Design review of a minibinder against MraZ

The target was MraZ, a transcriptional regulator from Pseudomonadota.

Target sequence: MLLGSHSINMDSKGRIAIPTRVREQLNEMCGGRIVVTAHPREFCVIIYPQPYWDEILPKIIALPDTHRESSKMKRLMMGHVLSFDLDASGRVSLSSSLREYGKLTKKLKLIGQGNKLELWGEEAWNAWMDEPDDGEMPEEMRSLTI

Starting binder, 66 residues: GFSKEQVRRAVEAIRSDLPDGAFYDLLRAEGFTGDQIDIIQNAVAAVDEEEFDDDAFDRVLREVRQ

Predicted structure:
């Protein structure tokens, strides 16, 4: 399970280094095989273990081409795909288009989401977390005992 | 703890951009933990090479020794 948050930096060549503990988890989950792409609803980047991407991809392909929202999601998620086999360093080179889409900056937050990771510009992440809630709480959240 | 010279060599190894992440195994063999290597790698990424000064190095040294 991919949990927790990490502060990392993108270097001048557009590379990030996946932290050692996360890389070890990815090695256990998927042999270090990952897919990186655009998040369809937020200006950030998603990192999937390959098996979870393989599960999601057919669902993305099945979305209707006749709706702007679903067509945009398909173009973003399928159009920005990068695939990597992680080496010991955990370095991945992000395309300029992914860095631009995700509004990635030098300082980044890598966020565990269970079966995937999200990569955010640090200021964008902090701003997103500071925004007031926009209203209705889903029933699943309301009934959750913590 | 690690000497100044050990940490300086680690920074140099990371900057040399060795293929297949070879610096990682080298630093592990010198006794750096994965967490310590992460610290050094992030510090090197934080500034352009020309801007990595003695103050930046001293911060890395303190963090690795903590």
């Amino acid at each position: 399970m991919l949990l927790g948050s990490h502060s990392i930096n993108m270097d001048s060549k557009g590379r990030i280094a996946i932290p050692t503990r996360v890389r070890e988890q990815l090695n256990e989950m998927c042999g270090g095989r990952i897919v990186v792409t655009a998040h369809p609803r937020e200006f950030c980047v998603i990192i999937y273990p390959q098996p979870y991407w393989d599960e999601i991809l057919p669902k993305i392909i099945a979305l209707p081409d006749t709706h702007r929202e679903s067509s945009k999601m398909k173009r973003l998620m399928m159009g920005h795909v990068l695939s990597f086999d992680l080496d010991a360093s955990g370095r991945v080179s992000l395309s300029s288009s992914l860095r631009e889409y995700g509004k990635l900056t030098k300082k980044l937050k890598l966020i565990g989401q269970g079966n995937k990771l999200e990569l955010w510009g640090e200021e964008a992440w902090n701003a997103w977390m500071d925004e007031p809630d926009d209203g209705e709480m889903p029933e699943e959240m309301r009934s959750l005992t913590i | 703890g690690f000497s100044k010279e050990q940490v300086r060599r680690a920074v140099e190894a990371i900057r040399s951009d060795l293929p297949d992440g070879a610096f990682y195994d080298l630093l592990r063999a010198e006794g750096f933990t994965g967490d310590q290597i992460d610290i050094i790698q992030n510090a090197v990424a934080a500034v352009d090479e020309e801007e990595f000064d003695d103050d930046a190095f001293d911060r890395v040294l303190r963090e690795v020794r903590q």

The site on MraZ ran from the strand residues Ile8, Asn9, Arg15, Ile16 and Ala17 to a helix bearing Thr20, Arg21 and Arg23. Around these lay Asp11, Ser12, Lys13, the Asp87 to Ser89 loop, Arg91 and Lys106. The binder met this surface mainly with its third helix, helped by the second helix and the loop before it.

All structures and binding outcomes here were computed, and none was checked by experiment. Each design was made from the best binder so far, called the template.

1. Relative to the starting template, Tyr24→Asp/Asp48→Trp was predicted to bind worse. In the second helix, Tyr24 had hydrogen-bonded to the target's Thr20 and Arg23, whereas aspartate formed a salt bridge with Arg23 and let go of Thr20. Trp48, in a loop, lay against target Asp11 and Ser12. Elsewhere, binder Asp17 lost its salt bridges to Arg15 and Arg91, which may have outweighed the gains.

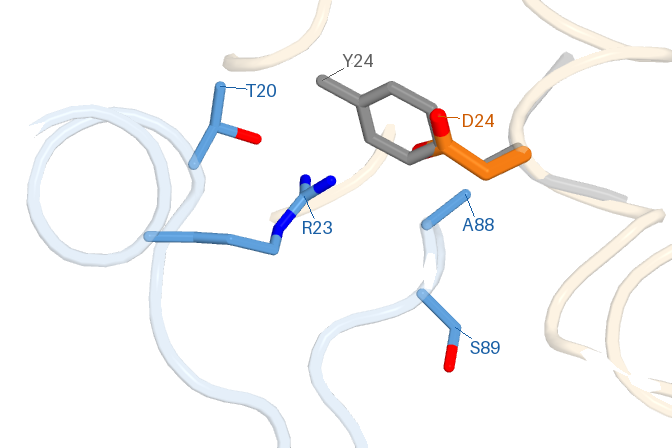
Tyr24→Asp beside target Thr20, Arg23 and Ala88, with the old side chain gray, the new one orange and target residues blue. Dashes in these pictures mark polar contacts in a single prediction; the text follows the consensus of the predictions, so the two can differ.

2. Under Gly21→His/Asp48→Ser, the predicted affinity moved downward. The backbone of loop residue Gly21 had hydrogen-bonded to target Asp87, which histidine only grazed, and Ser48 made no lasting contact. Binder Asp20 took over from Asp17 in pairing with target Arg91. Glycine allows backbone shapes that other residues resist, so the loop may have rearranged.

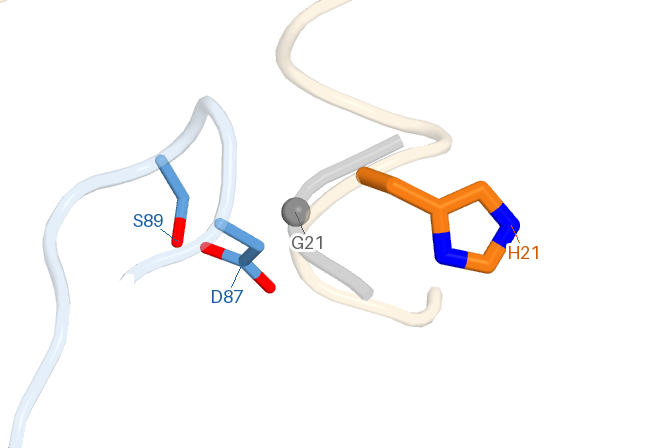
Gly21→His beside target Asp87 and Ser89.

3. Against MraZ, Asp35→Glu/Val47→Tyr made for an essentially unchanged binder in the prediction. Both positions lay in the third helix. Glutamate lost the salt bridge from position 35 to target Arg21, and tyrosine, like valine, only brushed target Lys106. That salt bridge therefore seemed to contribute little.

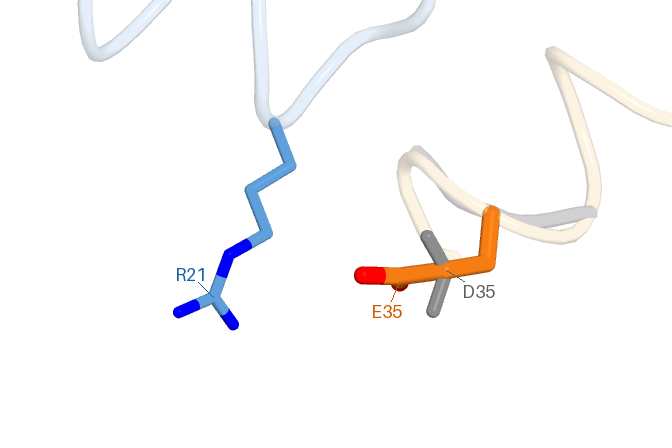
Asp35→Glu beside target Arg21.

4. Of the template and the Ser16→Ala/Ala45→Leu variant, the better predicted binder was the variant. In the third helix, Ala45 had rested on target Asn9 and Asp11, while leucine kept Asp11 and reached Ile16 and Ala17. The backbone bond to target Lys106 passed to binder Ala46. Position 16 had no stable contact in either form, so added nonpolar packing by leucine was the likelier cause, though it was not tested alone. This design became the template.

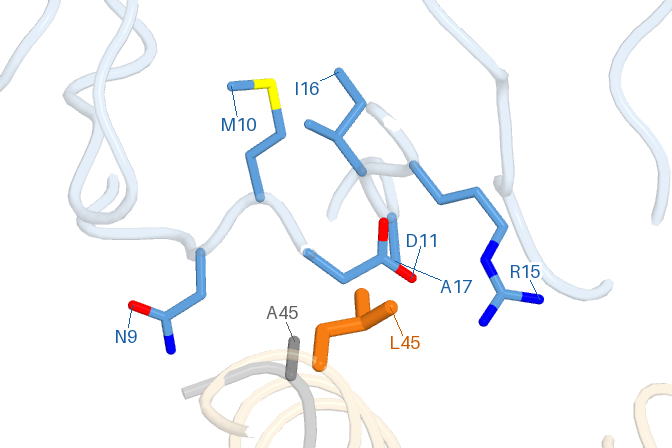
Ala45→Leu among target Asn9, Asp11, Ile16 and Ala17.

5. Relative to the new template, Tyr24→Gln/Gln41→Lys was expected to bind far worse. Tyr24 had engaged target Thr20, Arg23 and Ala88, and Gln41, in the third helix, had hydrogen-bonded to target Arg91 and the Ser89 backbone. The variant could not be placed reliably, so its contacts were unknown. A positive charge near Arg91 and the loss of the aromatic ring were both plausible causes.

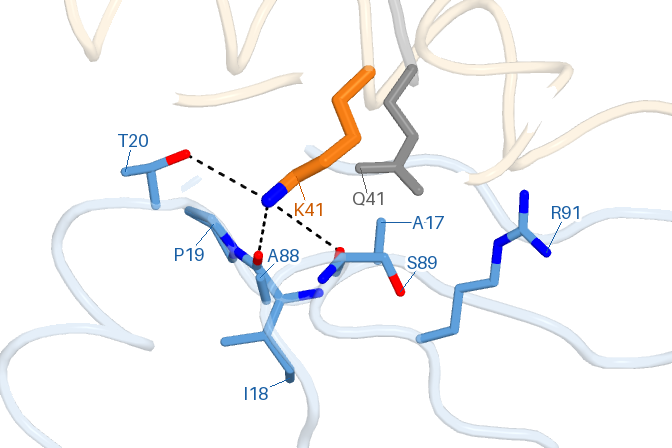
Gln41→Lys with target Ala17, Ser89 and Arg91.

6. Under Ile14→Val/Gly21→Glu, the computed affinity fell sharply. Valine, in the first helix, preserved the backbone hydrogen bond to target Arg91, but Glu21 lost the one to target Asp87. Removing glycine again, this time for an acid near an acid, may have been the larger cost, although valine could also have altered the binder's own packing.

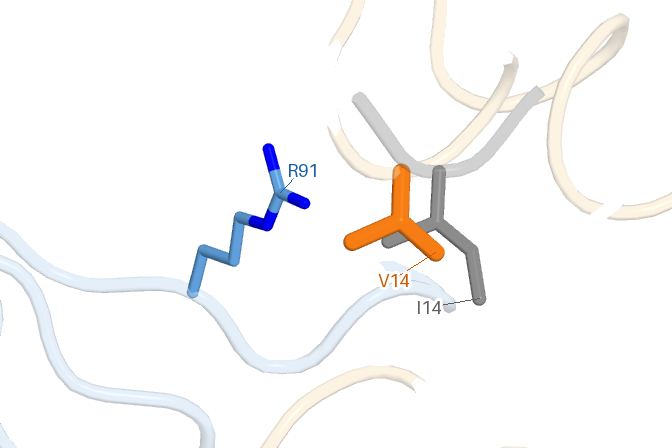
Ile14→Val beside target Arg91.

7. Asp38→Ser/Asn42→Arg made for a far worse predicted binder. In the third helix, Asp38 had nestled against target Pro19 and hydrogen-bonded to both the backbone and side chain of Thr20. Asn42 had bonded to the target backbone at Ser7 and Asn9. No dependable binding arrangement emerged for the variant. Serine may have been too short, or arginine too bulky, for these close polar contacts.

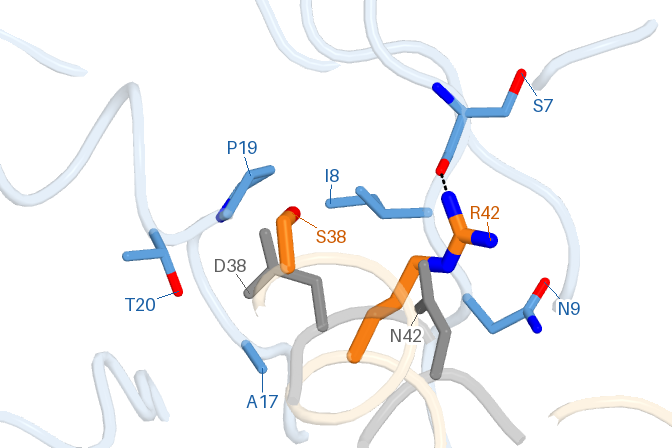
Asp38→Ser/Asn42→Arg with target Ser7, Asn9, Pro19 and Thr20.

8. Between the template and the Asn42→Gln/Ala56→Met variant, the prediction favored the variant. Glutamine, one methylene longer, retained the contacts with target Ile8 and Asn9 and bonded to the backbone of Ala17 in place of Ser7. Met56, in the fourth helix, stayed clear of the target, as alanine had. Bridging two target strands probably explained the gain, which came despite the loss of binder Asp17's salt bridge to Arg15, but an indirect effect of methionine could not be excluded. Both substitutions were carried forward in the new template.

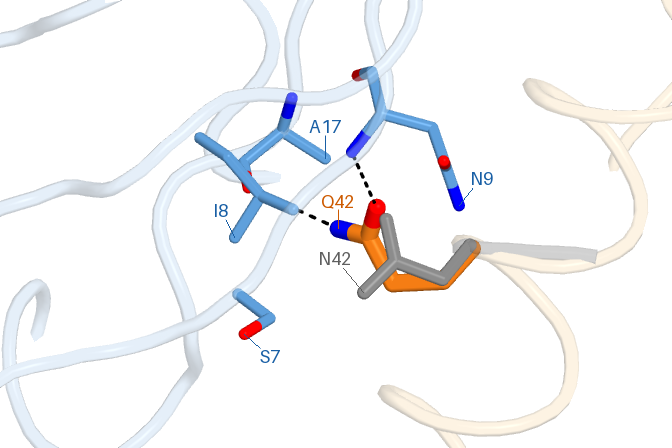
Asn42→Gln with target Ser7, Ile8, Asn9 and Ala17.

9. Relative to that template, Gln41→Ala/Gln42→Leu was predicted to bind far worse. The glutamines had hydrogen-bonded to target Arg91 and to the backbone at Asn9, Ala17 and Ser89. Neither new side chain could form such bonds, and the modelled complex was too uncertain to read. Leaving target backbone groups without partners was a likely penalty.

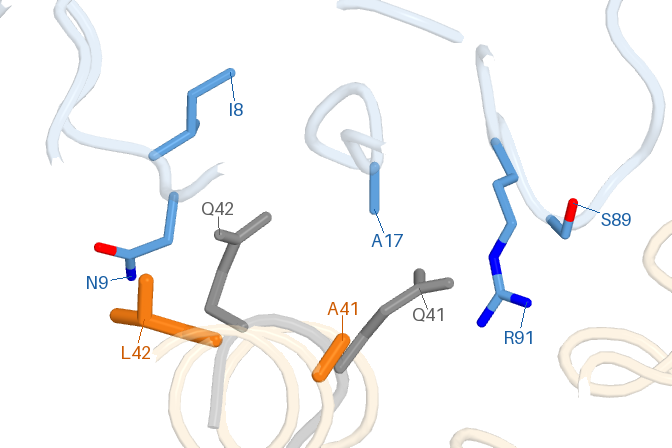
Gln41→Ala/Gln42→Leu with target Asn9, Ala17, Ser89 and Arg91.

10. Under Asp20→Glu/Gln41→Leu, the predicted affinity hardly moved. Either acid at loop position 20 only skimmed target Asp87 and Ala88. Leu41 gave up glutamine's hydrogen bonds but lay against target Ala17 and Arg91, suggesting that packing could replace them here. The template was kept.

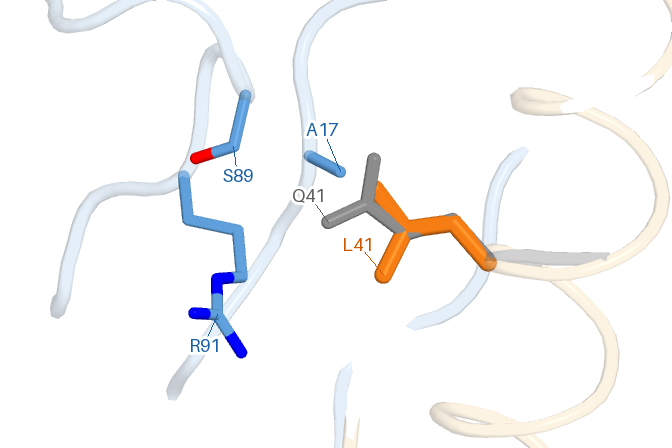
Gln41→Leu beside target Ala17, Ser89 and Arg91.

11. Against the target, Leu45→Tyr/Asp48→Tyr made for a worse binder as modelled. Tyr45 touched the same residues as leucine. Asp48 had hydrogen-bonded to the side chain and backbone of target Ser12, whereas Tyr48 merely leaned on it. Binder Gln41 also lost its bond to Arg91. The larger rings apparently did not repay the missing hydrogen bonds.

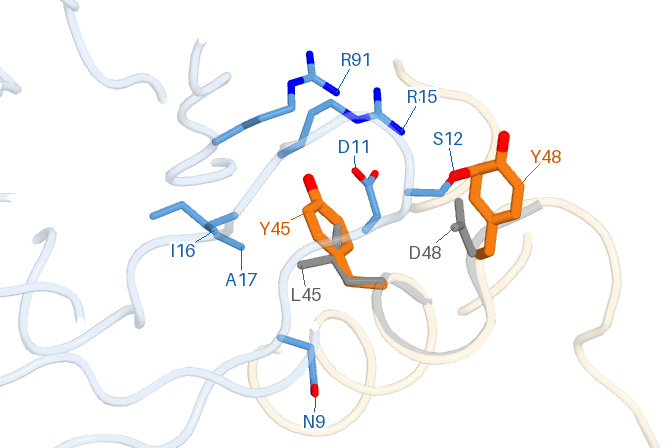
Leu45→Tyr/Asp48→Tyr with target Asp11, Ser12, Arg15, Ile16 and Ala17.

12. Of the template and the Phe23→Ser/Gln41→Glu variant, neither was clearly the better predicted binder. Serine, in the second helix, lost phenylalanine's contact with target Ser89, which binder Tyr24 picked up. Glu41 stayed against target Ala17 and formed a salt bridge with Arg91. The substitutions may each have been harmless, or may have offset one another.

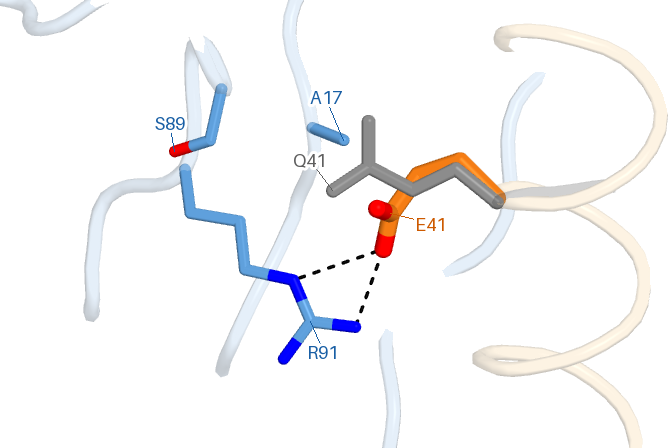
Gln41→Glu beside target Ala17, Ser89 and Arg91.

13. Relative to the template, Asp20→Glu/Glu49→Asp was expected to bind about the same. Position 20 again remained at the fringe of the interface. The shorter acid at loop position 49 lost the salt bridge to target Lys13, suggesting that this pairing was dispensable.

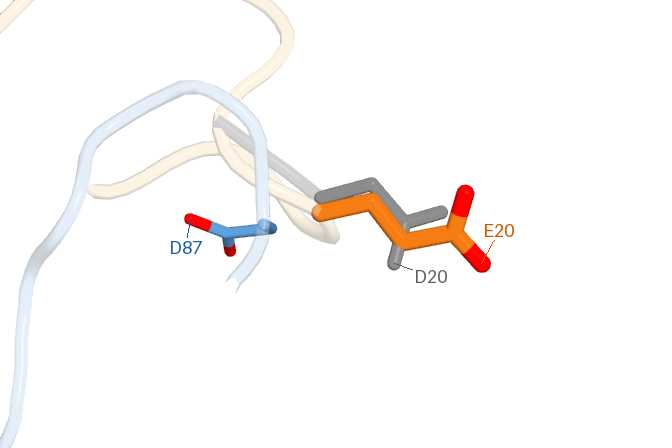
Asp20→Glu beside target Asp87.

14. Under Gly34→Pro/Gln42→Asn, the modelled affinity dropped steeply. In the third helix, Gly34 had made a backbone hydrogen bond to target Thr20, and proline, which has no amide hydrogen, only rested against that residue. Asn42 held target Asn9 but no longer reached Ala17. Both losses could have contributed.

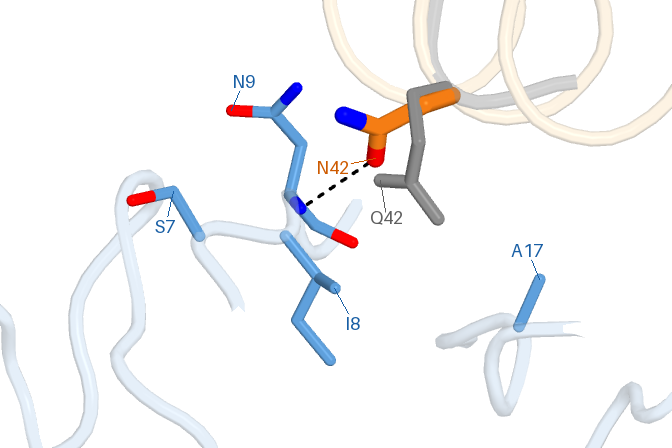
Gln42→Asn with target Ser7, Ile8, Asn9 and Ala17.

15. Ile14→Arg/Phe23→Leu made for a much poorer predicted binder. Position 14 traded a glancing contact with target Arg91 for one with Ser89, while Leu23 lost phenylalanine's hold on Ser89. Target Arg91 lost its bond to binder Gln41 but paired with binder Asp20. These shifts did not readily explain so large a fall, and arginine may have disturbed the binder's own core.

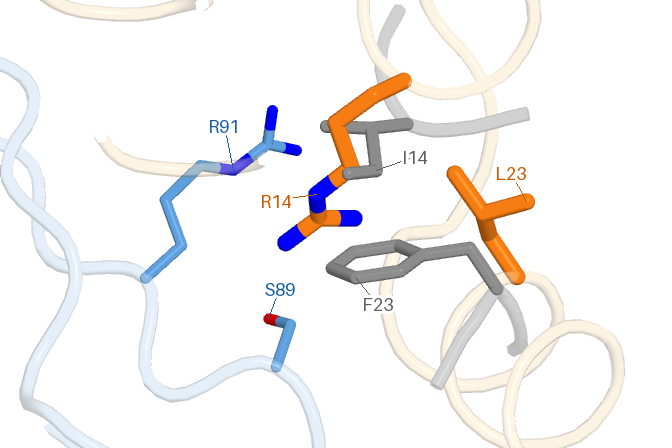
Ile14→Arg/Phe23→Leu beside target Ser89 and Arg91.

16. Of the template and the Gln41→Tyr/Leu45→Asp variant, the better predicted binder was the template. Tyr41 still touched target Ala17 and hydrogen-bonded to Arg91. Asp45 gained a salt bridge to Arg91, but surrendered leucine's packing and brought a negative charge close to target Asp11. That exchange was the more likely liability.

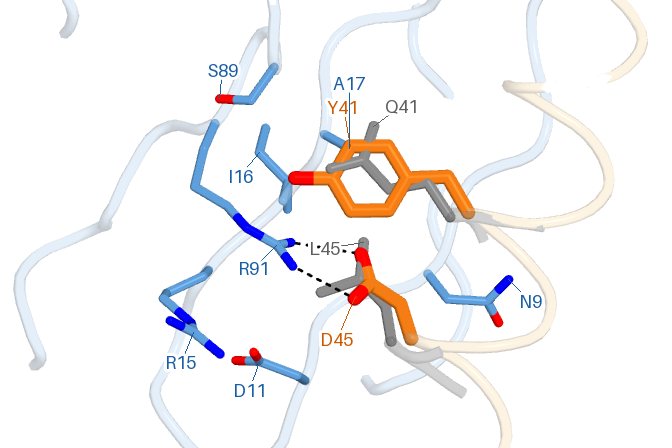
Gln41→Tyr/Leu45→Asp with target Asp11, Ile16, Ala17 and Arg91.

The best binder overall was design 8, carrying Ser16→Ala/Asn42→Gln/Ala45→Leu/Ala56→Met. It was predicted to bind far better than the starting sequence, and its interface was modelled with confidence.

Final sequence: GFSKEQVRRAVEAIRADLPDGAFYDLLRAEGFTGDQIDIIQQAVLAVDEEEFDDDMFDRVLREVRQ

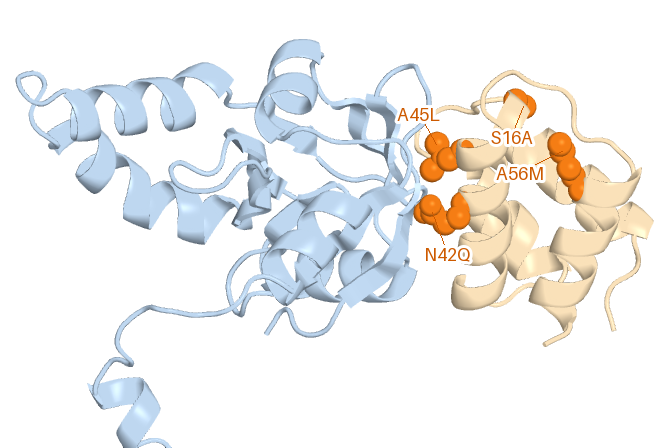
The final complex, with MraZ pale blue, the binder pale orange and side chains that differ from the start as orange spheres.

Because substitutions came in pairs, the preferences of single positions remained inferences. The predictions favored an interface carried by the binder's third helix, with glutamine at 42 to bridge the target backbone at Asn9 and Ala17, and leucine at 45 to cover the patch around target Ile16. They also favored keeping binder Gly34 and Asp38 against target Thr20. Position 41 accepted glutamine, leucine or glutamate, each able to engage target Ala17 and Arg91. Outside that helix, the best design retained Ile14, Gly21 and Tyr24, along with Asp48 for its hydrogen bonds to target Ser12. The salt bridges from binder positions 35 and 49 appeared to matter little.

The predictions disfavored designs that replaced the glycines at 21 or 34, put a positive charge at 14 or 41 near target Arg91, or placed an acid at 45. Designs with arginine or leucine at 42, or an aromatic ring at 48, also fared poorly. On the whole, predicted binding appeared to gain more from hydrogen bonds to the target's backbone and well-sized nonpolar packing than from additional charge pairs.